# A helical minibinder against a Candida Pop8-like protein

The starting design was a 91-residue minibinder that laid helices 3 and 4 across the strands of its target, a Candida ribonucleases P/MRP subunit Pop8-like domain-containing protein. All structures and outcomes here were computed rather than measured.

Target: MNNYTNYYLFEQSFPDPSIHQDETKLLEYDNNIDIDMITWKSIILLSLNKLYGLIGESSPFDLLTKIDSKTILIRIHKDDFFKFNNSLMSWTFNLNMYYPIDVGCYVKVINLGEFVGLSI

Starting design: SFEEFVESTIQEVAQEEGMSDQELEALIQSLAQAVQGGDQRNFIQFLKMILAEAAAEGDEEAEEEAREIARKALKVLLRRLLRKIRRKRNQ

Predicted complex (target, then binder):
């Protein structure tokens, strides 16, 4: 049985570096915003839909575990990497869709590598 | 053992990031606190599980692949803890 999946980190990031100069907003973001599994799923599905429509939205992925309040470990089929990466990189959104904070953001993808055969 | 895996990963990060002895001690304590609960506990339990599952298969290649993925993921957490340690010193 050949499992063609890779592991990735999805990390919330800012397209506008000037946010780092807004200490009050950064402190609120750091302390009060905890992106949950349902919100991560919504962000990923919306980004896939925006670039690739319903066919993109049907792409399978596994949300495995959060690393912190802004980062999640996920598993995606190896052949789908560019579809996910393109979708996430091309879509900036305001986090106020989900939480009471007005900040523009996107999801950065970090490739961790291939692992054969996890059955969880 | 998982403890040896964590120790070797911390040493790799210490060399890669040019960490002082004081920073290394702070990182170890920060990791120990982080694994007490919340997201980091769940994350560490997940790493233990994938390493244990790969070892149970008895396939040395699968075990090495799982170790490399787990090491890369753990390094991300360690570097974030280090960044917080360094930021706190600048306050």
């Amino acid at each position: 049985m050949n499992n063609y999946t890779n592991y990735y980190l999805f990390e919330q990031s800012f397209p506008d570096p000037s946010i780092h100069q807004d200490e009050t907003k950064l402190l609120e973001y750091d302390n009060n915003i905890d992106i949950d599994m349902i919100t991560w799923k919504s962000i990923i599905l919306l980004s896939l839909n925006k670039l690739y429509g319903l066919i993109g939205e049907s792409s399978p992925f596994d949300l495995l575990t959060k690393i912190d309040s802004k980062t999640i470990l996920i598993r995606i089929h190896k052949d789908d990497f560019f579809k996910f990466n393109n979708s996430l990189m091309s879509w900036t959104f305001n986090l106020n869709m989900y939480y009471p904070i007005d900040v523009g953001c996107y999801v950065k993808v970090i490739n961790l590598g291939e692992f054969v055969g996890l059955s969880i | 053992s998982f403890e040896e895996f964590v120790e070797s990963t911390i040493q790799e990060v210490a060399q890669e990031e040019g960490m002082s002895d004081q920073e290394l001690e702070a990182l170890i304590q920060s990791l120990a606190q982080a694994v007490q609960g919340g997201d980091q506990r769940n994350f560490i339990q997940f790493l233990k599980m994938i390493l244990a599952e790969a070892a149970a298969e008895g396939d040395e290649e699968a075990e090495e692949e799982a170790r490399e993925i787990a090491r890369k993921a753990l390094k991300v957490l360690l570097r974030r803890l280090l960044r917080k340690i360094r930021r706190k010193r600048n306050q």

On helix 3, Phe43 and Phe46 covered a largely nonpolar patch around target Leu64, Ile67 and Leu73. On helix 4, Ile69 lay against target Tyr7 and Leu112 through Phe115, while Arg80 formed salt bridges with target Glu11 and Asp68. Every substitution below was made in the binder, on the best design so far, called the baseline.

## Round 1: phenylalanine 46 to tyrosine, glutamate 57 to methionine

Phe46 touched target Leu64, Thr65, Leu73 and Ile120; Glu57 had no lasting partner. The modelled interface improved, and both substitutions were kept. Tyr46 retained all but the Ile120 contact, while Met57 and binder Ala62 reached target Phe115. Covering that ring with nonpolar groups may have helped.

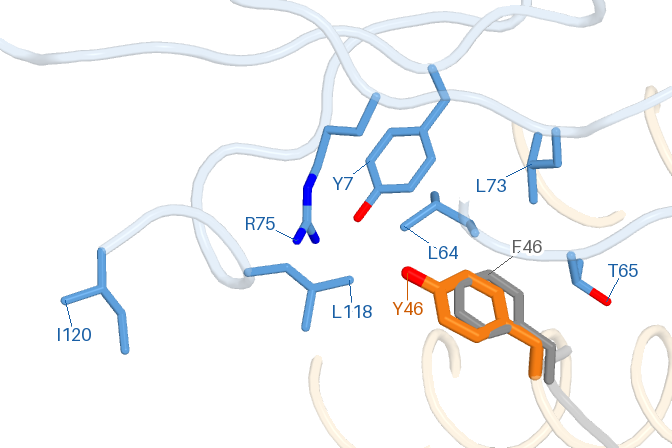
Phenylalanine 46 to tyrosine near target Leu64, Thr65 and Leu73, with the old side chain gray, the new orange and target residues blue. In every panel, a dashed line is a polar contact in that particular model; the text goes by what most predictions agree on, which may be fewer bonds.

## Round 2: glutamate 53 to tyrosine, alanine 73 to tyrosine

Glu53 rested on target Leu118, and Ala73 grazed target Ile67 and Leu112. The variant greatly underperformed the baseline in silico. It could not be placed reliably on the target, perhaps because a ring did not fit where alanine had been.

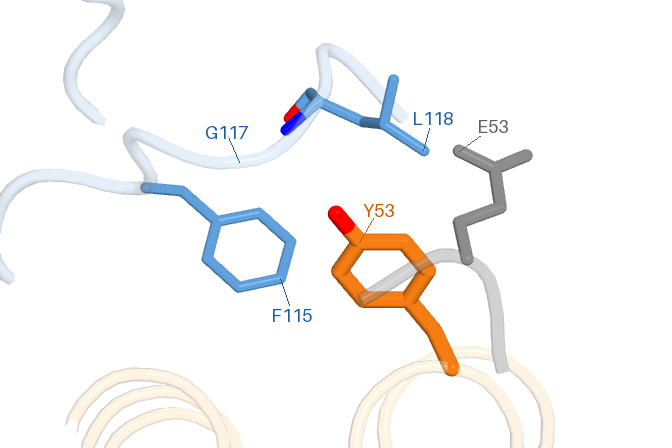
Glutamate 53 to tyrosine near target Phe115 and Leu118.

## Round 3: asparagine 42 to threonine, alanine 73 to arginine

Asn42 brushed target Thr65, and Ala73 lay near target Ile67 and Leu112. The predicted effect was strongly negative, with no dependable binding arrangement. A long, charged arginine probably suited those nonpolar neighbours poorly.

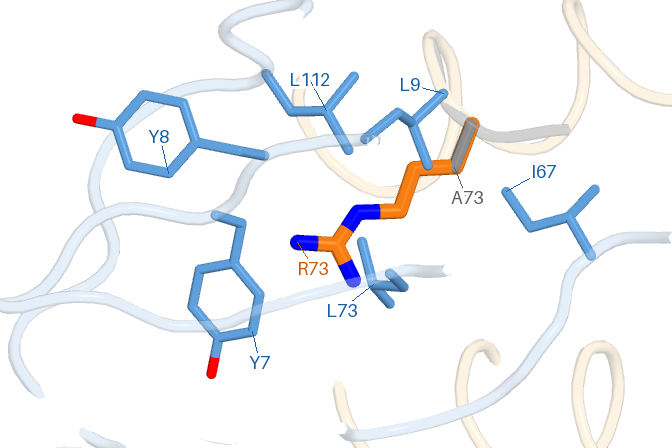
Alanine 73 to arginine, overlaid on the earlier pose, near target Ile67 and Leu112.

## Round 4: phenylalanine 43 to asparagine, glutamate 65 to tryptophan

Phe43 covered target Thr65 and Ile67; Glu65 skimmed target Glu114 and Phe115. This was a far poorer predicted binder, and its position was uncertain. Trading a hydrophobic ring for a small amide may have removed an anchor.

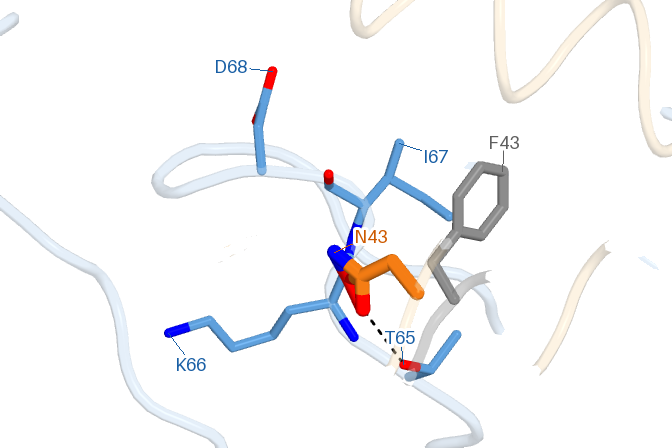
Phenylalanine 43 to asparagine near target Thr65 and Ile67.

## Round 5: tyrosine 46 to leucine, alanine 66 to glycine

Tyr46 sat against target Leu64, Thr65 and Leu73, and Ala66 against target Phe115. The modelled interface deteriorated. Leu46 kept the same partners, but binder Gly66 and Ala62 no longer pressed on Phe115. Glycine lacks a side chain and tends to loosen helices, which could explain the loss.

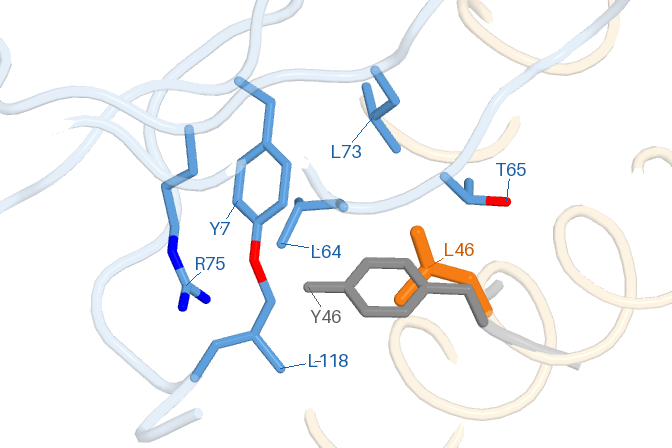
Tyrosine 46 to leucine near target Leu64, Thr65 and Leu73.

## Round 6: alanine 54 to phenylalanine, lysine 72 to tyrosine

Ala54 contacted target Phe115, and Lys72 target Leu112. The pair was expected to hurt binding severely. No trustworthy complex emerged, so crowding by either ring remained a conjecture.

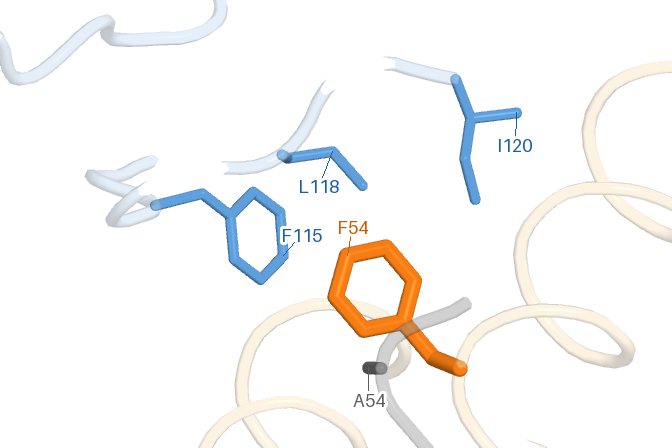
Alanine 54 to phenylalanine near target Phe115 and Leu118.

## Round 7: glutamine 40 to alanine, glutamine 45 to asparagine, glutamate 65 to glutamine

Gln40 hydrogen-bonded to the backbone of target Ile67, Gln45 had no regular partner, and Glu65 grazed target Glu114 and Phe115. The variant outperformed the baseline in silico and replaced it.

The hydrogen bond disappeared and Asn45 stayed unengaged, but binder Asp39 and Leu77 gained contacts with target Asp68 and Ile67, respectively. Neutral Gln65 may have eased repulsion from target Glu114, although its contribution was not isolated.

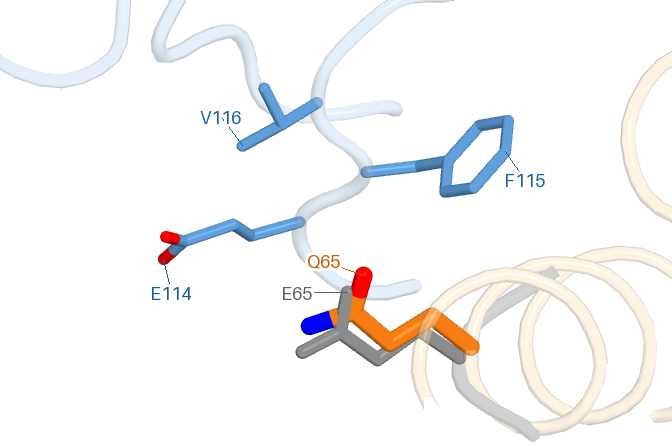
Glutamate 65 to glutamine near target Glu114, Phe115 and Val116.

## Round 8: phenylalanine 43 to tyrosine, alanine 54 to phenylalanine, lysine 72 to arginine

The old residues touched target Ile67, Phe115 and Leu112, respectively. The modelled interface deteriorated sharply. Tyr43 additionally reached target Leu9 and Leu73, and Arg72 bonded to the Leu112 backbone, but helix 3 lost contacts with target Leu118 through Ile120. Bulky Phe54, still against Phe115, may have pushed it from that loop.

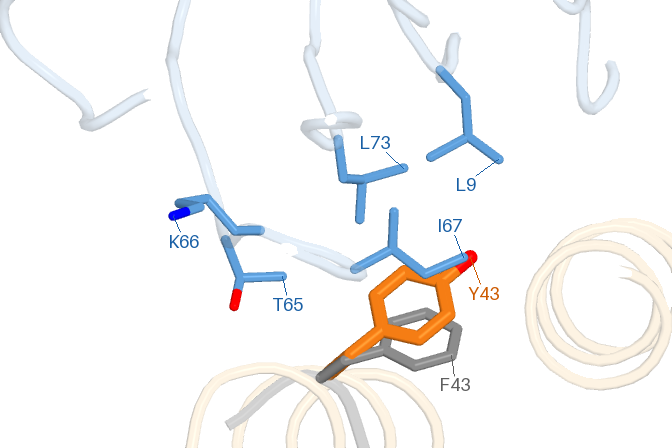
Phenylalanine 43 to tyrosine near target Leu9, Ile67 and Leu73.

## Round 9: isoleucine 50 to leucine, alanine 66 to arginine

Ile50 leaned on target Leu118, and Ala66 on target Phe115. The predicted effect was negative. Leu50 lost its partner, Arg66 made only glancing contact, and binder Glu53 and Ala54 also lost contacts. Arginine was possibly too large to sit beside Phe115.

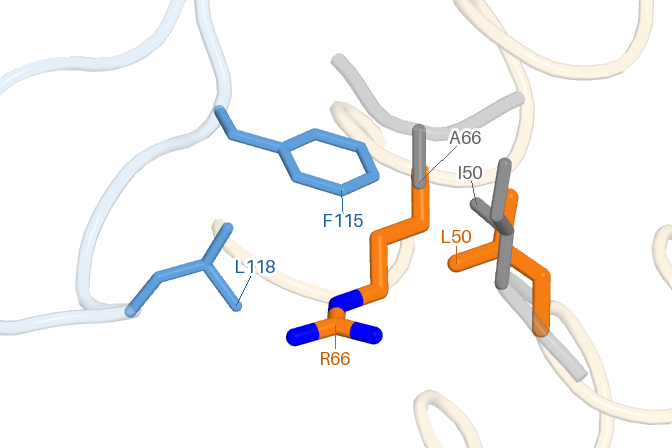
Isoleucine 50 to leucine and alanine 66 to arginine near target Phe115 and Leu118.

## Round 10: phenylalanine 43 to leucine, alanine 54 to isoleucine

Phe43 rested on target Ile67, and Ala54 on target Phe115. A much poorer predicted binder resulted. Both replacements kept those partners and Ile54 added target Leu118, but binder Met49, Glu53 and Leu77 lost contacts. Shape apparently mattered beyond hydrophobicity.

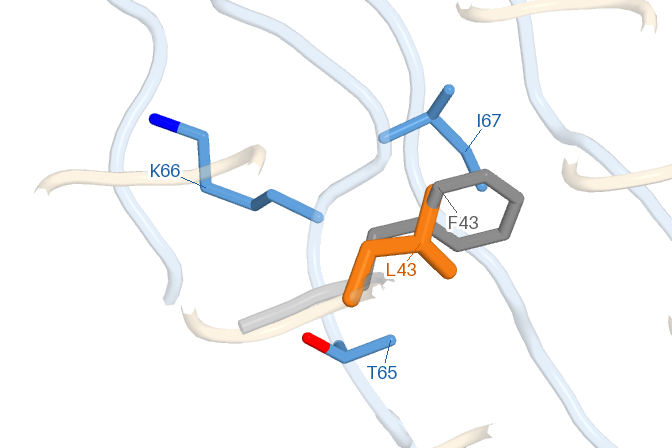
Phenylalanine 43 to leucine near target Thr65, Lys66 and Ile67.

## Round 11: isoleucine 50 to methionine, arginine 80 to lysine

Ile50 touched target Leu118; Arg80 paired with target Glu11 and Asp68 and hydrogen-bonded to target Thr71. These substitutions were expected to help and entered the baseline.

Lys80 preserved the polar network, consistent with this acidic site accepting either positive side chain. Met50 reached target Tyr7, binder Glu53 replaced Met49 against target Ile120, and binder Gln65 bonded to the backbone of target Val116. Flexible methionine may have let the helices settle more comfortably.

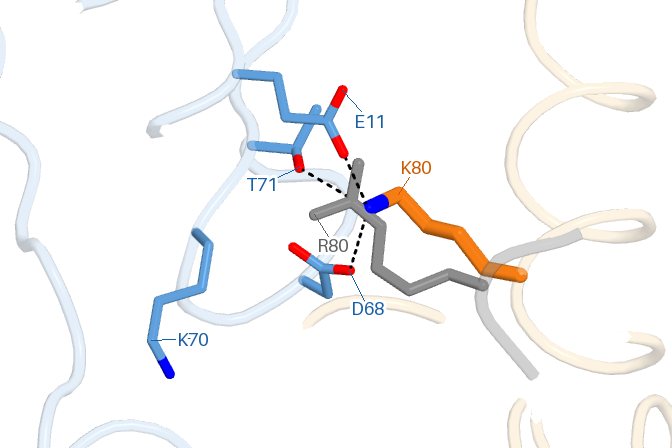
Arginine 80 to lysine near target Glu11, Asp68 and Thr71.

## Round 12: phenylalanine 43 to aspartate, leucine 77 to methionine

Both old residues contacted target Ile67. In silico, the variant underperformed by a wide margin. Both replacements still touched Ile67, but binder contacts with target Leu118 and Ile120 vanished. Placing aspartate's charge against a nonpolar side chain was probably costly.

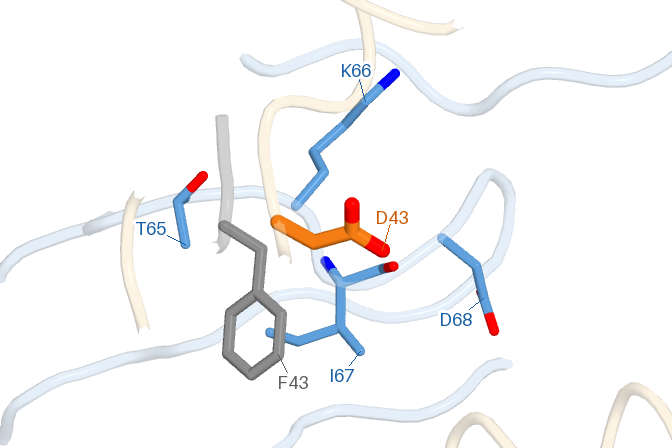
Phenylalanine 43 to aspartate near target Lys66 and Ile67.

## Round 13: glutamine 65 to phenylalanine, lysine 72 to arginine

Gln65 engaged the target's Phe115 and Val116 backbone; Lys72 lay along target Leu112. The predicted effect was heavily negative. Arg72 kept its partner, while Phe65 shifted to target Tyr7 and Gly113. Its ring could not replace glutamine's hydrogen bond, but that loss need not explain the result.

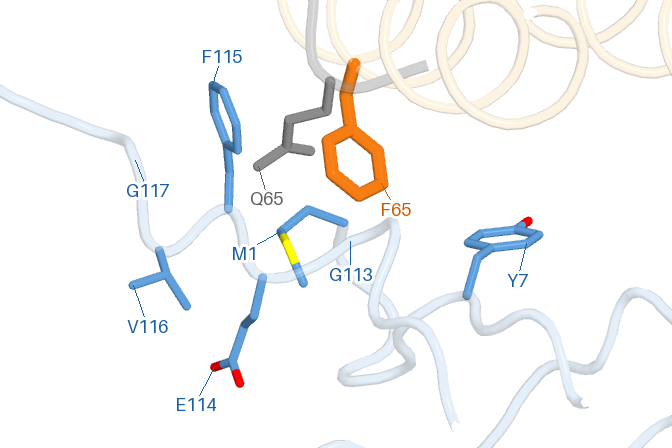
Glutamine 65 to phenylalanine near target Tyr7, Gly113 and Val116.

## Round 14: glutamine 65 to methionine, isoleucine 69 to valine

Gln65 held target Phe115 and Val116, while Ile69 contacted target Tyr7, Leu112, Gly113 and Phe115. Predicted binding was essentially unchanged, and the baseline stayed. Val69 gave up only Phe115, which Met65 covered. The hydrogen bond to Val116 therefore seemed dispensable.

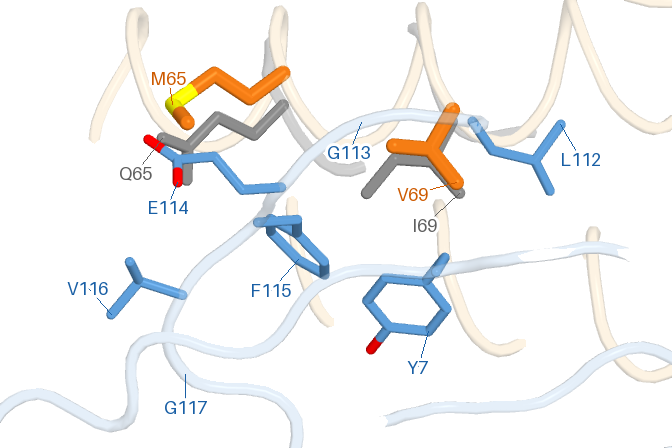
Glutamine 65 to methionine and isoleucine 69 to valine near target Tyr7, Leu112 and Phe115.

## Round 15: asparagine 42 to leucine, glutamine 65 to proline, isoleucine 69 to tyrosine

Asn42 skimmed target Thr65, and Gln65 and Ile69 shared target Phe115 among their partners. The modelled interface deteriorated greatly. Tyr69 hydrogen-bonded to target Asn6 but left target Tyr7 and Gly113, while Leu42 and Pro65 made little contact. Proline may also have distorted helix 4.

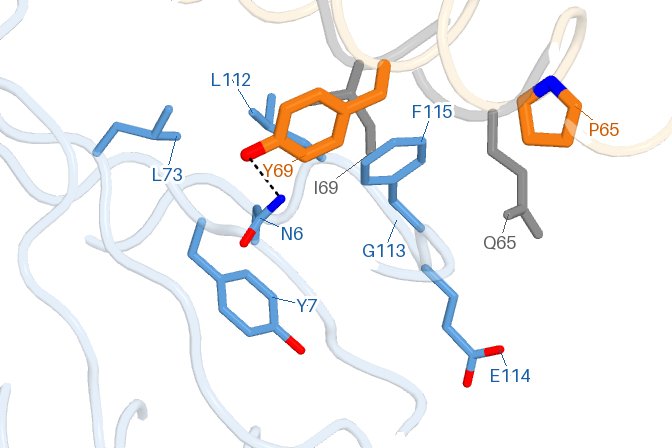
Glutamine 65 to proline and isoleucine 69 to tyrosine near target Asn6, Leu112 and Phe115.

## Round 16: alanine 54 to leucine, alanine 73 to arginine

Ala54 by now had no persistent contact, and Ala73 just reached target Leu112. The substitutions were expected to hurt badly, leaving no reliable placement. Again, these alanine sites seemed short of room.

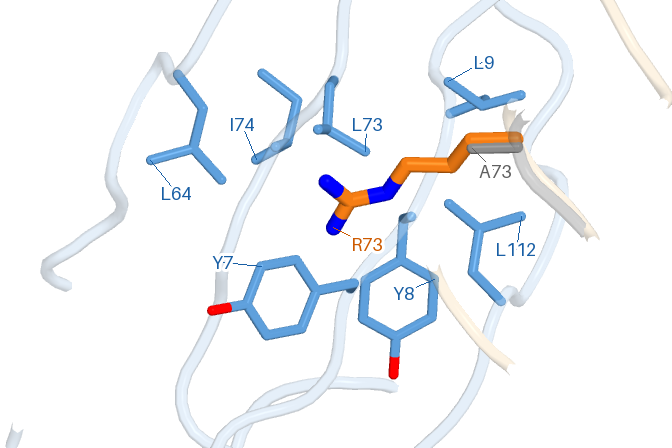
Alanine 73 to arginine, overlaid on the earlier pose, near target Leu9, Leu73 and Leu112.

## Round 17: alanine 66 to glutamine, lysine 72 to arginine, alanine 73 to serine

Ala66 brushed target Phe115; Lys72 rested on target Leu112, which Ala73 grazed. The variant was a far poorer predicted binder. Arg72 bonded to the Leu112 backbone, but Gln66 and Ser73 hardly engaged, and binder Glu53 and Gln65 lost packing. Polar groups perhaps suited this nonpolar surface poorly.

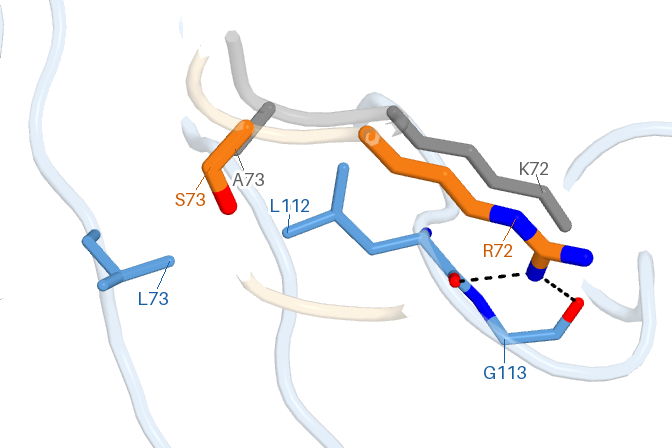
Lysine 72 to arginine and alanine 73 to serine near target Leu73 and Leu112.

## The final design and what the target wants

The best design came from round 11 and also carried the substitutions of rounds 1 and 7. It far outperformed the start in silico, with a confidently modelled interface.

Final design: SFEEFVESTIQEVAQEEGMSDQELEALIQSLAQAVQGGDARNFINYLKMMLAEAAAMGDEEAEEQAREIARKALKVLLRKLLRKIRRKRNQ

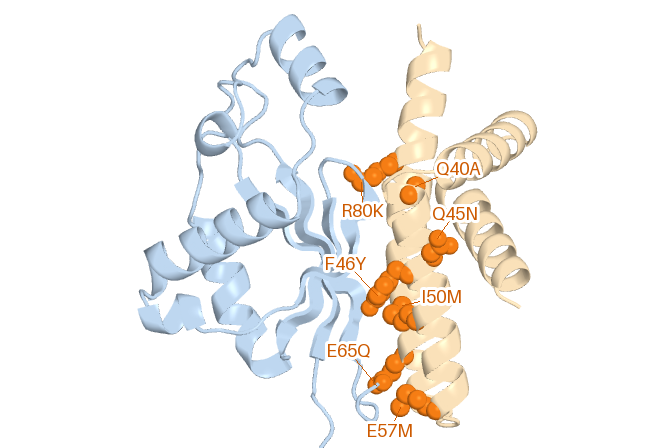
The final complex, with the target pale blue, the binder pale orange and side chains changed from the start as orange spheres.

The predictions favored aromatic binder residues, Phe43 and Tyr46, over target Leu64, Ile67 and Leu73, and flexible Met50 and Met57 against target Tyr7 and Leu118. On helix 4, they favored a branched aliphatic residue at 69, with nonpolar Val76 and Leu77 retained, and an uncharged, flexible residue at 65. Charges stayed complementary, with binder Lys80 facing target Glu11 and Asp68, and binder Asp39 facing target Lys66.

They disfavored variants that replaced binder Phe43 or Lys72, enlarged Ala54, Ala66 or Ala73, or put glycine or proline into helix 4. Because substitutions always came in groups, these preferences were inferences, firmest where several rounds agreed.